A lone cysteine, set in a beta strand, marks the site where a nanobody is modelled against this target, a STAS domain-containing protein from Magnetospirillum. Every structure and every effect on binding described here comes from computer prediction, with nothing measured.

Target sequence: MDGGIVICLTGRVDYAAVGSFTSIIETAQELSPKRLLVDMTQVSGIDSVGFGLMIMLREALPTAQIVLSGAEGVAKRLLGLFDASSLFEIRE

Starting nanobody: QVQLVESGGGVVQAGGSLRLSCAASGSISGVSTMAWYRQAPGNVRRLVAAIRVGDGSTNYEDSVRGRFTISRDNAENTVSLQMNSLKPEDTAIYYCNVGWIGPNGRYVIQSWGQGTQVTVSS

This is the structural model for those sequences.
Amino acid sequence: MDGGIVICLTGRVDYAAVGSFTSIIETAQELSPKRLLVDMTQVSGIDSVGFGLMIMLREALPTAQIVLSGAEGVAKRLLGLFDASSLFEIRE
Amino acid sequence: QVQLVESGGGVVQAGGSLRLSCAASGSISGVSTMAWYRQAPGNVRRLVAAIRVGDGSTNYEDSVRGRFTISRDNAENTVSLQMNSLKPEDTAIYYCNVGWIGPNGRYVIQSWGQGTQVTVSS
């Protein structure tokens, strides 16, 4: 939050989120933050395609710290299965 | 890298006025909203005033309506908050905020300033 940006996601992070992630990446690259917090408290689900979109975000901002926060339930379990902590900082 | 820089905070007597300014040091193209929030000691950060970039409409927290005025300078990427008739309960750190809102609310991107202290003494 301190001079970085916060991205709040709502709904499923799957194939239907491609357009959203394209726009998110464009805006985030223009802002060039050192820290980016992705608030997942309103995320209802994620699949392998959706995790691919998150990897695209990681790769689009190679020097930024990216924190995934607030994932719950199935989304939290799937982030574990995808080994998301190898690419992102994970917070509750 | 875009940074939001607040200015204009300080110490003022009750009944006085202050004008806060926030300038973006970079491109904020496509921004949907510009806003001021405040956080008093021991409280959560709360919206004070917001202005929508597209149509210039404003929204105010009930406790400041009629006393505070938010305004935007389109040419300079600057948002300001004129604060009149200040009260001790207005004491807080005031934060500048800009937001990008995605279609159908699927995402919101927010950028925050570092904050400026406003202290209103009796």

Numbering is sequential along each chain and follows no antibody scheme. In the starting design, the first lead, binder CDR3 residues Arg106, Val108 and Gln110 pair backbone to backbone with target Thr10, Cys8 and Val6. Binder Trp100, Tyr107 and Ile109 rest against a neighbouring helix, while Ser27 and Ser29 in CDR1 hydrogen-bond to target Glu30. All edits are to the binder, each candidate being made from the current lead.

## Candidate 1

What does p.Gly105Leu/p.Arg106Phe/p.Tyr107Phe do to predicted binding?

Result: Predicted binding is greatly reduced. These CDR3 edits add bulk beside target Thr10, remove an arginine that hydrogen-bonds to the backbone of target Thr10 and Arg12, and strip the hydroxyl from a helix-facing ring. No reliable pose emerges, so the new contacts are unknown.

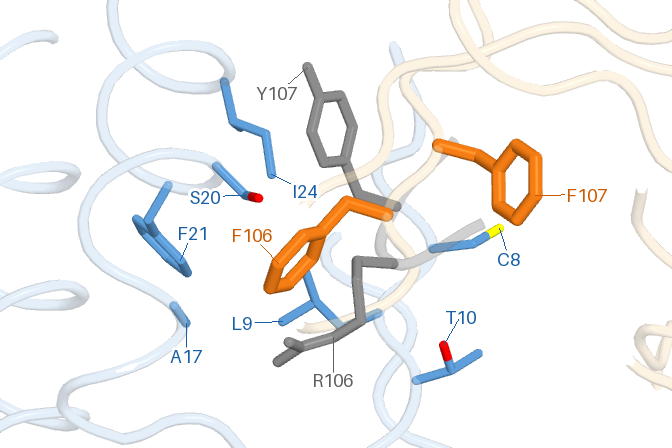
Edits p.Tyr107Phe and p.Arg106Phe, with old side chains gray, new ones orange and target residues, including Thr10, Ser20 and Ile24, blue. Here and below, any dashes link polar atoms that lie close in one sampled model; a bond that most other predictions lack is treated as absent in the text.

## Candidate 2

How does p.Arg106Pro/p.Gln110Arg compare with the current lead?

Result: It underperforms badly in silico. Both original residues pair with the target backbone, at Thr10 and Val6, whereas the variant cannot be placed with confidence. Proline lacks an amide hydrogen and may disturb that pairing, though its effect is not isolated.

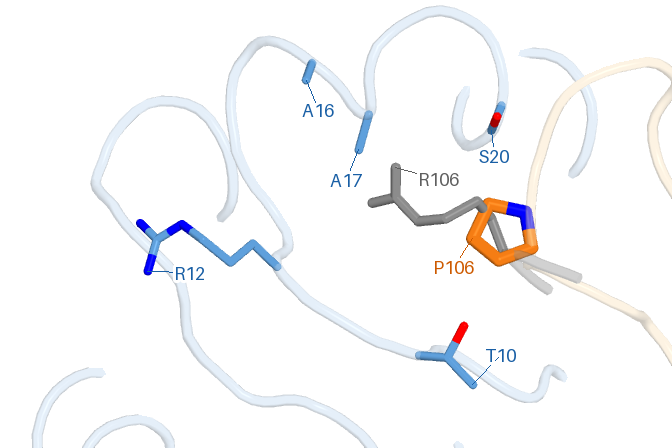
Edit p.Arg106Pro with target Thr10, Arg12 and Ala17.

## Candidate 3

What follows from p.Trp100Val/p.Arg106Gly/p.Val108Trp?

Result: The set is predicted to diminish binding sharply. Valine offers less surface than the tryptophan lying against target Thr27 and Leu31, while flexible glycine and bulky tryptophan enter the stretch paired with target Thr10 and Cys8. Any of these could explain why the pose becomes uncertain.

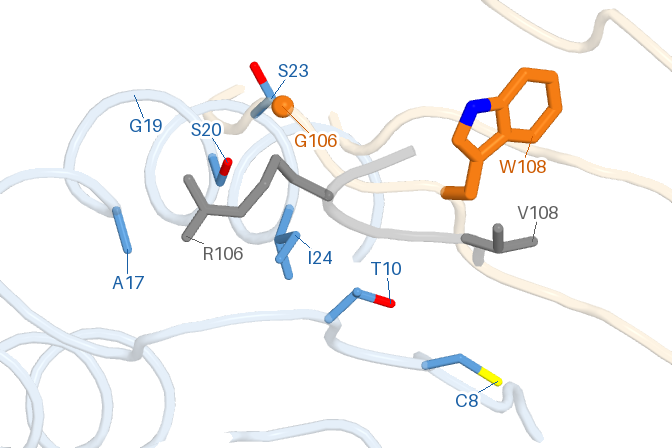
Edits p.Arg106Gly and p.Val108Trp, overlaid on the earlier pose, with target Cys8, Thr10 and Ser20.

## Candidate 4

How does p.Ser27Thr/p.Val108Thr/p.Gln110Lys fare?

Result: Predicted binding is much reduced. The original residues meet target Glu30, Cys8 and Val6, respectively, and the variant has no dependable placement. The latter two contacts use backbone atoms that the replacements also have, so the contacts do not readily explain the loss.

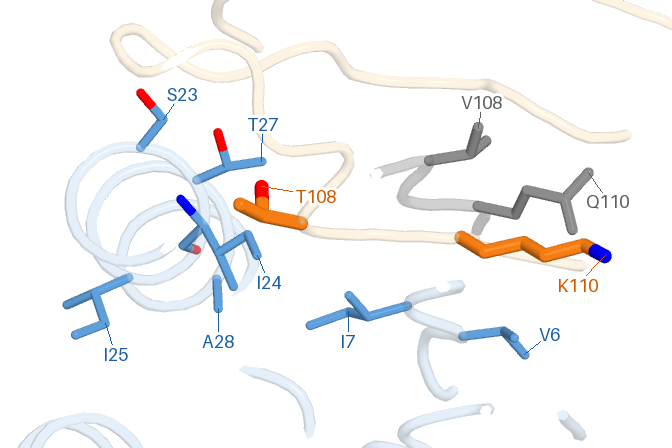
Edits p.Gln110Lys and p.Val108Thr, superimposed on the earlier pose, with target Val6, Ile7 and Ile24.

## Candidate 5

Does p.Val31Ile/p.Arg106Asn/p.Gln110Met shift the prediction?

Result: It is predicted to diminish binding substantially. Binder Val31 in CDR1 has no lasting target contact, but the other two positions flank the paired strand. Asparagine may be too short to copy arginine's hydrogen bonds to target Thr10 and Arg12, although there is no trustworthy pose in which to check.

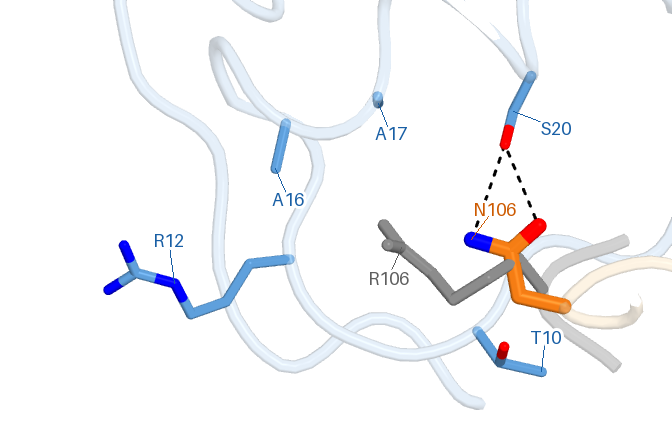
Edit p.Arg106Asn with target Thr10, Arg12 and Ser20.

## Candidate 6

Where does p.Tyr107Val/p.Ile109Glu/p.Gln110Tyr stand against the current lead?

Result: In silico, it underperforms by a wide margin. Binder Ile109 normally nestles among target Ile5, Ile7, Ile24 and Thr27, where burying a charge is probably costly. The ring against the helix also goes, the residue opposite target Val6 grows, and no clear binding mode remains.

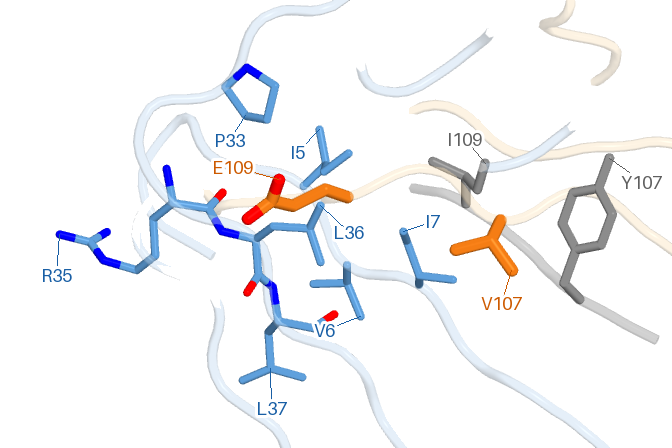
Edits p.Tyr107Val and p.Ile109Glu, set on the earlier pose, with target Ile5, Val6 and Ile7.

## Candidate 7

What is expected of p.Ser29Asn/p.Gly105Asp/p.Tyr107Trp?

Result: Predicted binding is steeply reduced. The edits alter a hydrogen-bond partner of target Glu30, put a charge near target Thr10 and enlarge the ring against target Ser20, Ser23 and Ile24. Crowding is plausible, but the modelled complex is too uncertain to show it.

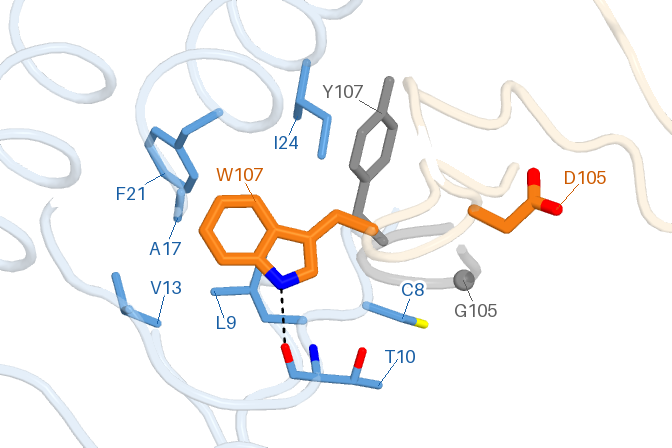
Edits p.Tyr107Trp and p.Gly105Asp with target Leu9, Thr10 and Phe21.

## Candidate 8

How does the prediction respond to p.Ser29Asn/p.Tyr107Glu/p.Gln110Thr?

Result: This candidate heavily underperforms in silico and finds no convincing pose. Glutamate is probably a poor substitute for an aromatic ring beside hydrophobic target Ile24, though the edits facing target Glu30 and Val6 may contribute.

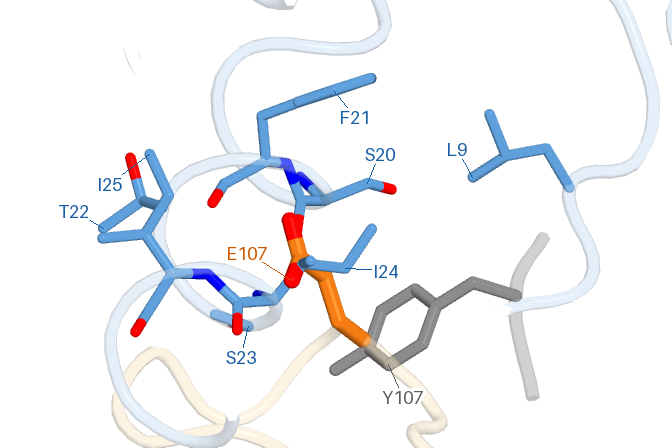
Edit p.Tyr107Glu, overlaid on the earlier pose, with target Ser20, Phe21 and Ile24.

## Candidate 9

What happens with p.Trp100Phe/p.Val108Ser?

Result: The pair is predicted to diminish binding greatly, leaving the new contacts unresolved. A smaller ring may cover target Thr27 and Leu31 less well. Opposite target Cys8, serine lacks the branching at the beta carbon that helps valine favor an extended strand.

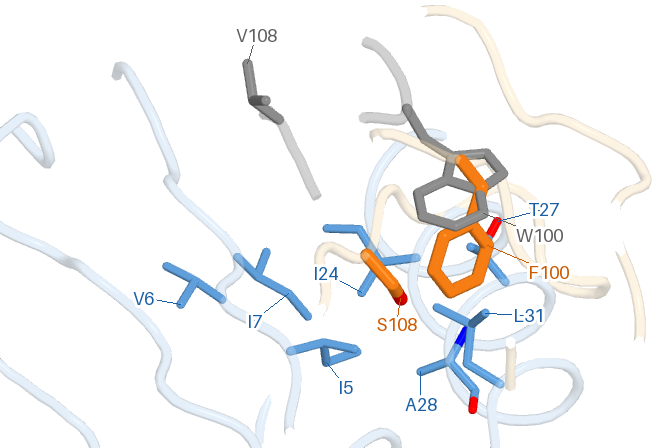
Edits p.Val108Ser and p.Trp100Phe, placed on the earlier pose, with target Ile7, Thr27 and Leu31.

## Candidate 10

How does p.Ser29Asp/p.Tyr107Phe/p.Ile109Tyr perform?

Result: Predicted binding is strongly reduced, with no credible pose. Aspartate may repel target Glu30, to which serine hydrogen-bonds, and tyrosine may not fit isoleucine's space between target Ile7 and Ile24. The lost hydroxyl at binder position 107 cannot be judged separately.

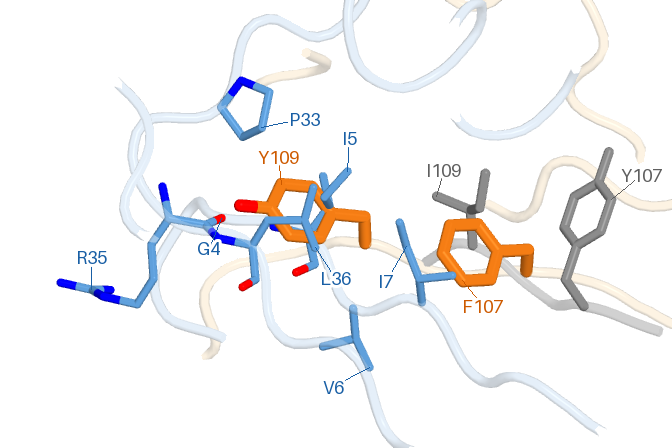
Edits p.Ile109Tyr and p.Tyr107Phe, mapped onto the earlier pose, with target Ile5, Val6 and Ile7.

## Candidate 11

What is the effect of p.Trp100Met/p.Arg106Tyr/p.Tyr107Phe?

Result: The design underperforms severely in silico. Both aromatic residues on the target helix change, along with the arginine bonded to target Thr10 and Arg12. Weaker packing and lost hydrogen bonds are both possible, but the binder's position is too doubtful to tell.

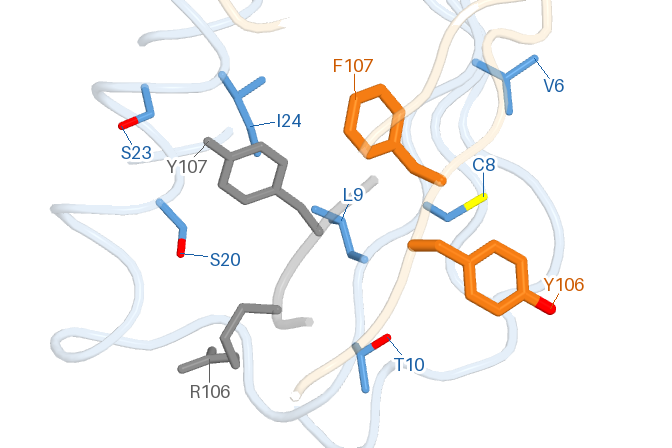
Edits p.Tyr107Phe and p.Arg106Tyr, overlaid on the earlier pose, with target Cys8, Thr10 and Ser20.

## Candidate 12

Which way does p.Ser29Pro/p.Ile109Val move the prediction?

Result: It is predicted to diminish binding sharply, and no reliable complex forms. Proline stiffens CDR1 and has no hydroxyl to offer target Glu30. Valine, one carbon smaller than isoleucine, may underfill the patch around target Ile5, Ile7 and Ile24.

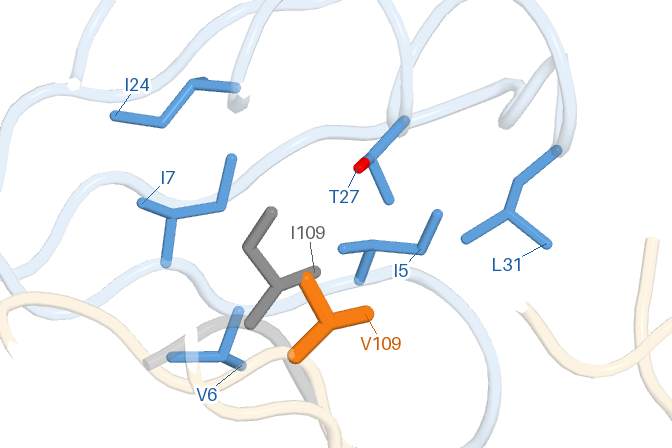
Edit p.Ile109Val with target Ile5, Ile7, Ile24 and Thr27.

## Candidate 13

How does p.Trp100Phe/p.Tyr107Leu/p.Ser111Asn compare?

Result: Predicted binding is greatly reduced, and the pose is undetermined. Binder Ser111 only grazes target Gly4 and Ile5, whereas the two aromatics cover the helix from target Ser20 to Leu31. Shrinking both is a plausible cause, though the asparagine cannot be ruled out.

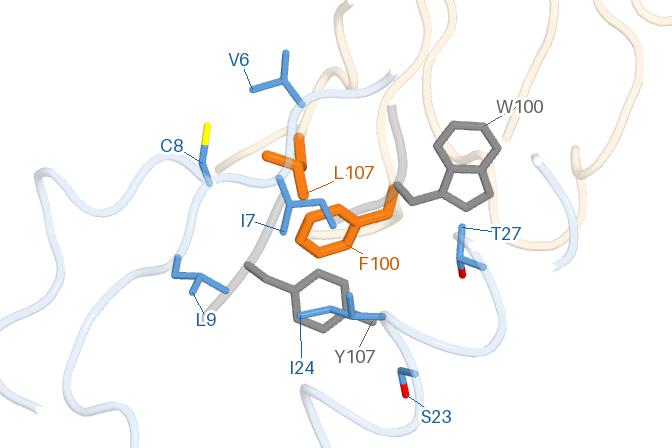
Edits p.Tyr107Leu and p.Trp100Phe, set on the earlier pose, with target Ser23, Ile24 and Thr27.

## Candidate 14

What comes of p.Ser29Phe/p.Ile109Pro/p.Ser111Ala?

Result: It underperforms the current lead by far in silico and cannot be positioned reliably. Phenylalanine's side chain cannot hydrogen-bond to target Glu30, and proline may both distort the strand and give up packing against the target's isoleucines. Alanine replaces a residue with only a glancing contact.

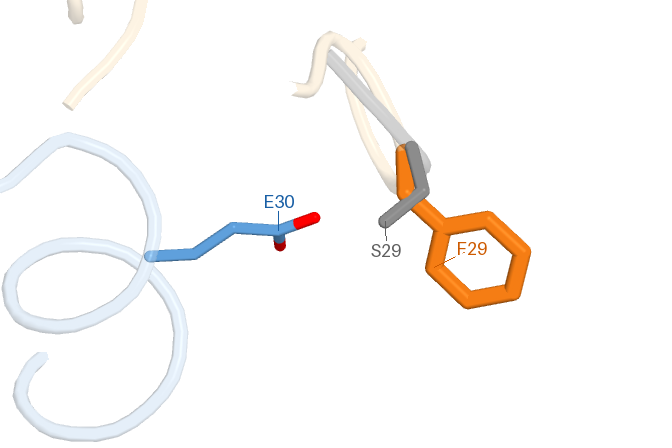
Edit p.Ser29Phe, superimposed on the earlier pose, with target Glu30.

## Candidate 15

How does p.Val31Ala/p.Asn104Asp/p.Val108Thr fare?

Result: It is predicted to boost binding greatly, and all three edits pass into the current lead. Binder Asn104 has no stable contact, but Asp104 hydrogen-bonds to target Ser20, a carboxylate being a good acceptor for a serine hydroxyl. Binder Thr108, branched like valine, keeps the backbone bond to target Cys8, and position 31 still makes no lasting contact.

Elsewhere, binder Pro103 now leans on target Ser20 and Ser23, and binder Tyr107 reaches target Leu9. Binder Val2 loses its backbone bond to target Leu31, and binder Ser27 lets go of target Glu30. The aspartate may seat the CDR3 tip on the helix, but no edit is tested alone. Since p.Val108Thr also appears in candidate 4, it does not ensure a gain.

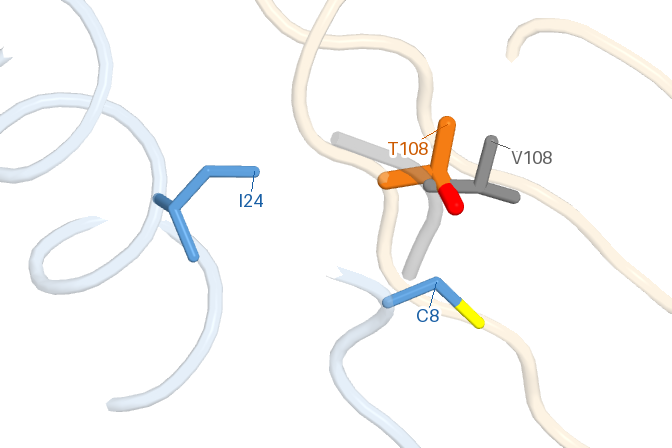
Edit p.Val108Thr with target Cys8 and Ile24.

## Candidate 16

What does p.Pro103Tyr/p.Ile109Pro do to the current lead?

Result: Predicted binding is drastically reduced, with no settled pose. In the current lead, Pro103 touches target Ser20 and Ser23, and binder Ile109 lies against target Ile5, Ile24, Thr27 and Ala28. Removing proline from the loop tip while adding one to the strand may misshape both.

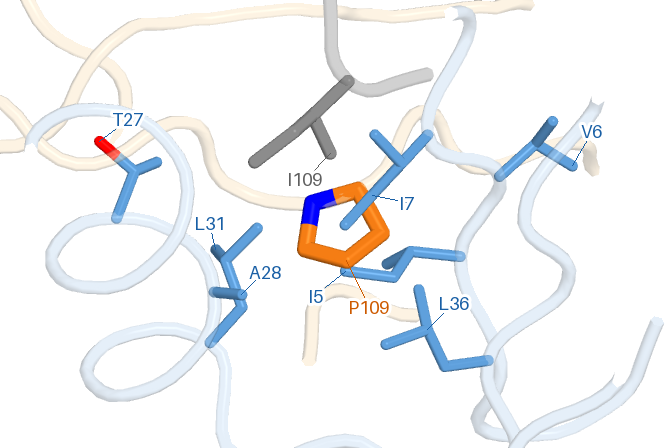
Edit p.Ile109Pro, overlaid on the earlier pose, with target Ile5, Ile7, Thr27 and Ala28.

## Candidate 17

Where does p.Pro103Thr/p.Asp104Leu/p.Gln110Leu rank?

Result: It underperforms by a large margin in silico, and its contacts are uncertain. Leucine cannot reproduce aspartate's hydrogen bond to target Ser20, which fits a role for that bond. However, the proline on the helix and the glutamine beside target Val6 and Cys8 are replaced too.

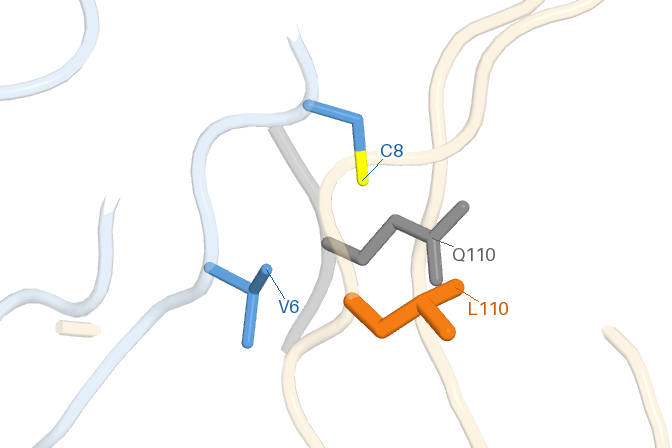
Edit p.Gln110Leu, placed on the earlier pose, with target Val6 and Cys8.

## Candidate 18

What is expected of p.Gly99Ala/p.Gln110His?

Result: Predicted binding is improved, and both edits join the current lead. Binder His110 retains the backbone bond to target Val6 but loses glutamine's packing against target Cys8. Neither glycine nor alanine at binder position 99 steadily touches the target. The contacts do not explain the gain, though alanine might stiffen the base of CDR3.

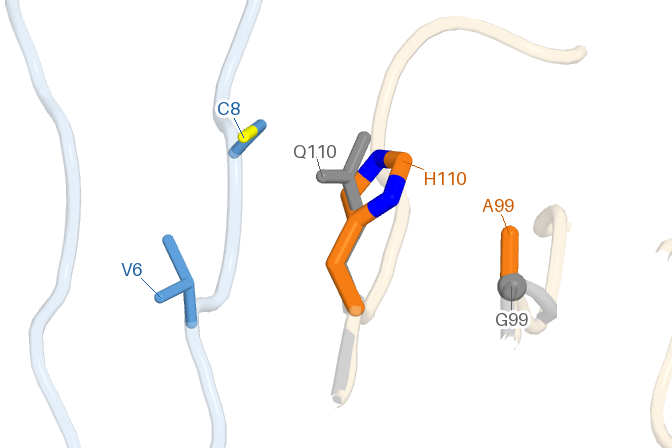
Edits p.Gln110His and p.Gly99Ala with target Val6 and Cys8.

## What the target asks of a binder

Candidate 18 is the best design overall. It carries p.Val31Ala/p.Gly99Ala/p.Asn104Asp/p.Val108Thr/p.Gln110His and far outperforms the starting nanobody in silico, with a confidently predicted interface.

Final sequence: QVQLVESGGGVVQAGGSLRLSCAASGSISGASTMAWYRQAPGNVRRLVAAIRVGDGSTNYEDSVRGRFTISRDNAENTVSLQMNSLKPEDTAIYYCNVAWIGPDGRYTIHSWGQGTQVTVSS

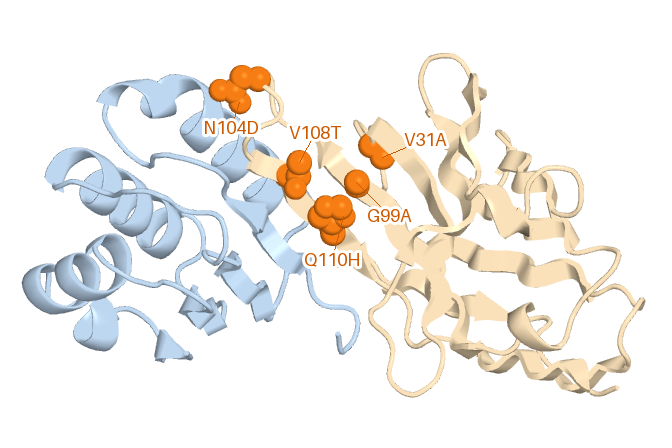
The whole final complex, with the target pale blue, the binder pale orange and side chains that differ from the start as orange spheres.

The predictions favor a CDR3 that lies along the target's strand, with binder Arg106, Thr108 and His110 bonded through their backbones to target Thr10, Cys8 and Val6. These positions appear to need residues compatible with an extended chain. Between them, the favored side chains are a branched aliphatic and an aromatic. Binder Ile109 fills the space among target Ile5, Ile7, Ile24, Thr27 and Ala28, while binder Tyr107 contacts target Leu9, Ala17, Ser20, Phe21 and Ile24 and hydrogen-bonds to the backbone of target Arg12.

Along the helix, the predictions favor a large ring at binder position 100 over target Thr27 and Leu31, a compact proline at binder 103 against target Ser23, and aspartate at binder 104 as an acceptor for target Ser20. The CDR1 contacts with target Glu30 are absent from the best design.

The predictions disfavor combinations that replace binder Trp100, Arg106, Tyr107 or Ile109, put proline in the paired strand, bring charge into the hydrophobic patch or remove the Pro103 and Asp104 tip. Because every candidate carries several edits, these cautions apply more firmly to the combinations than to any single substitution.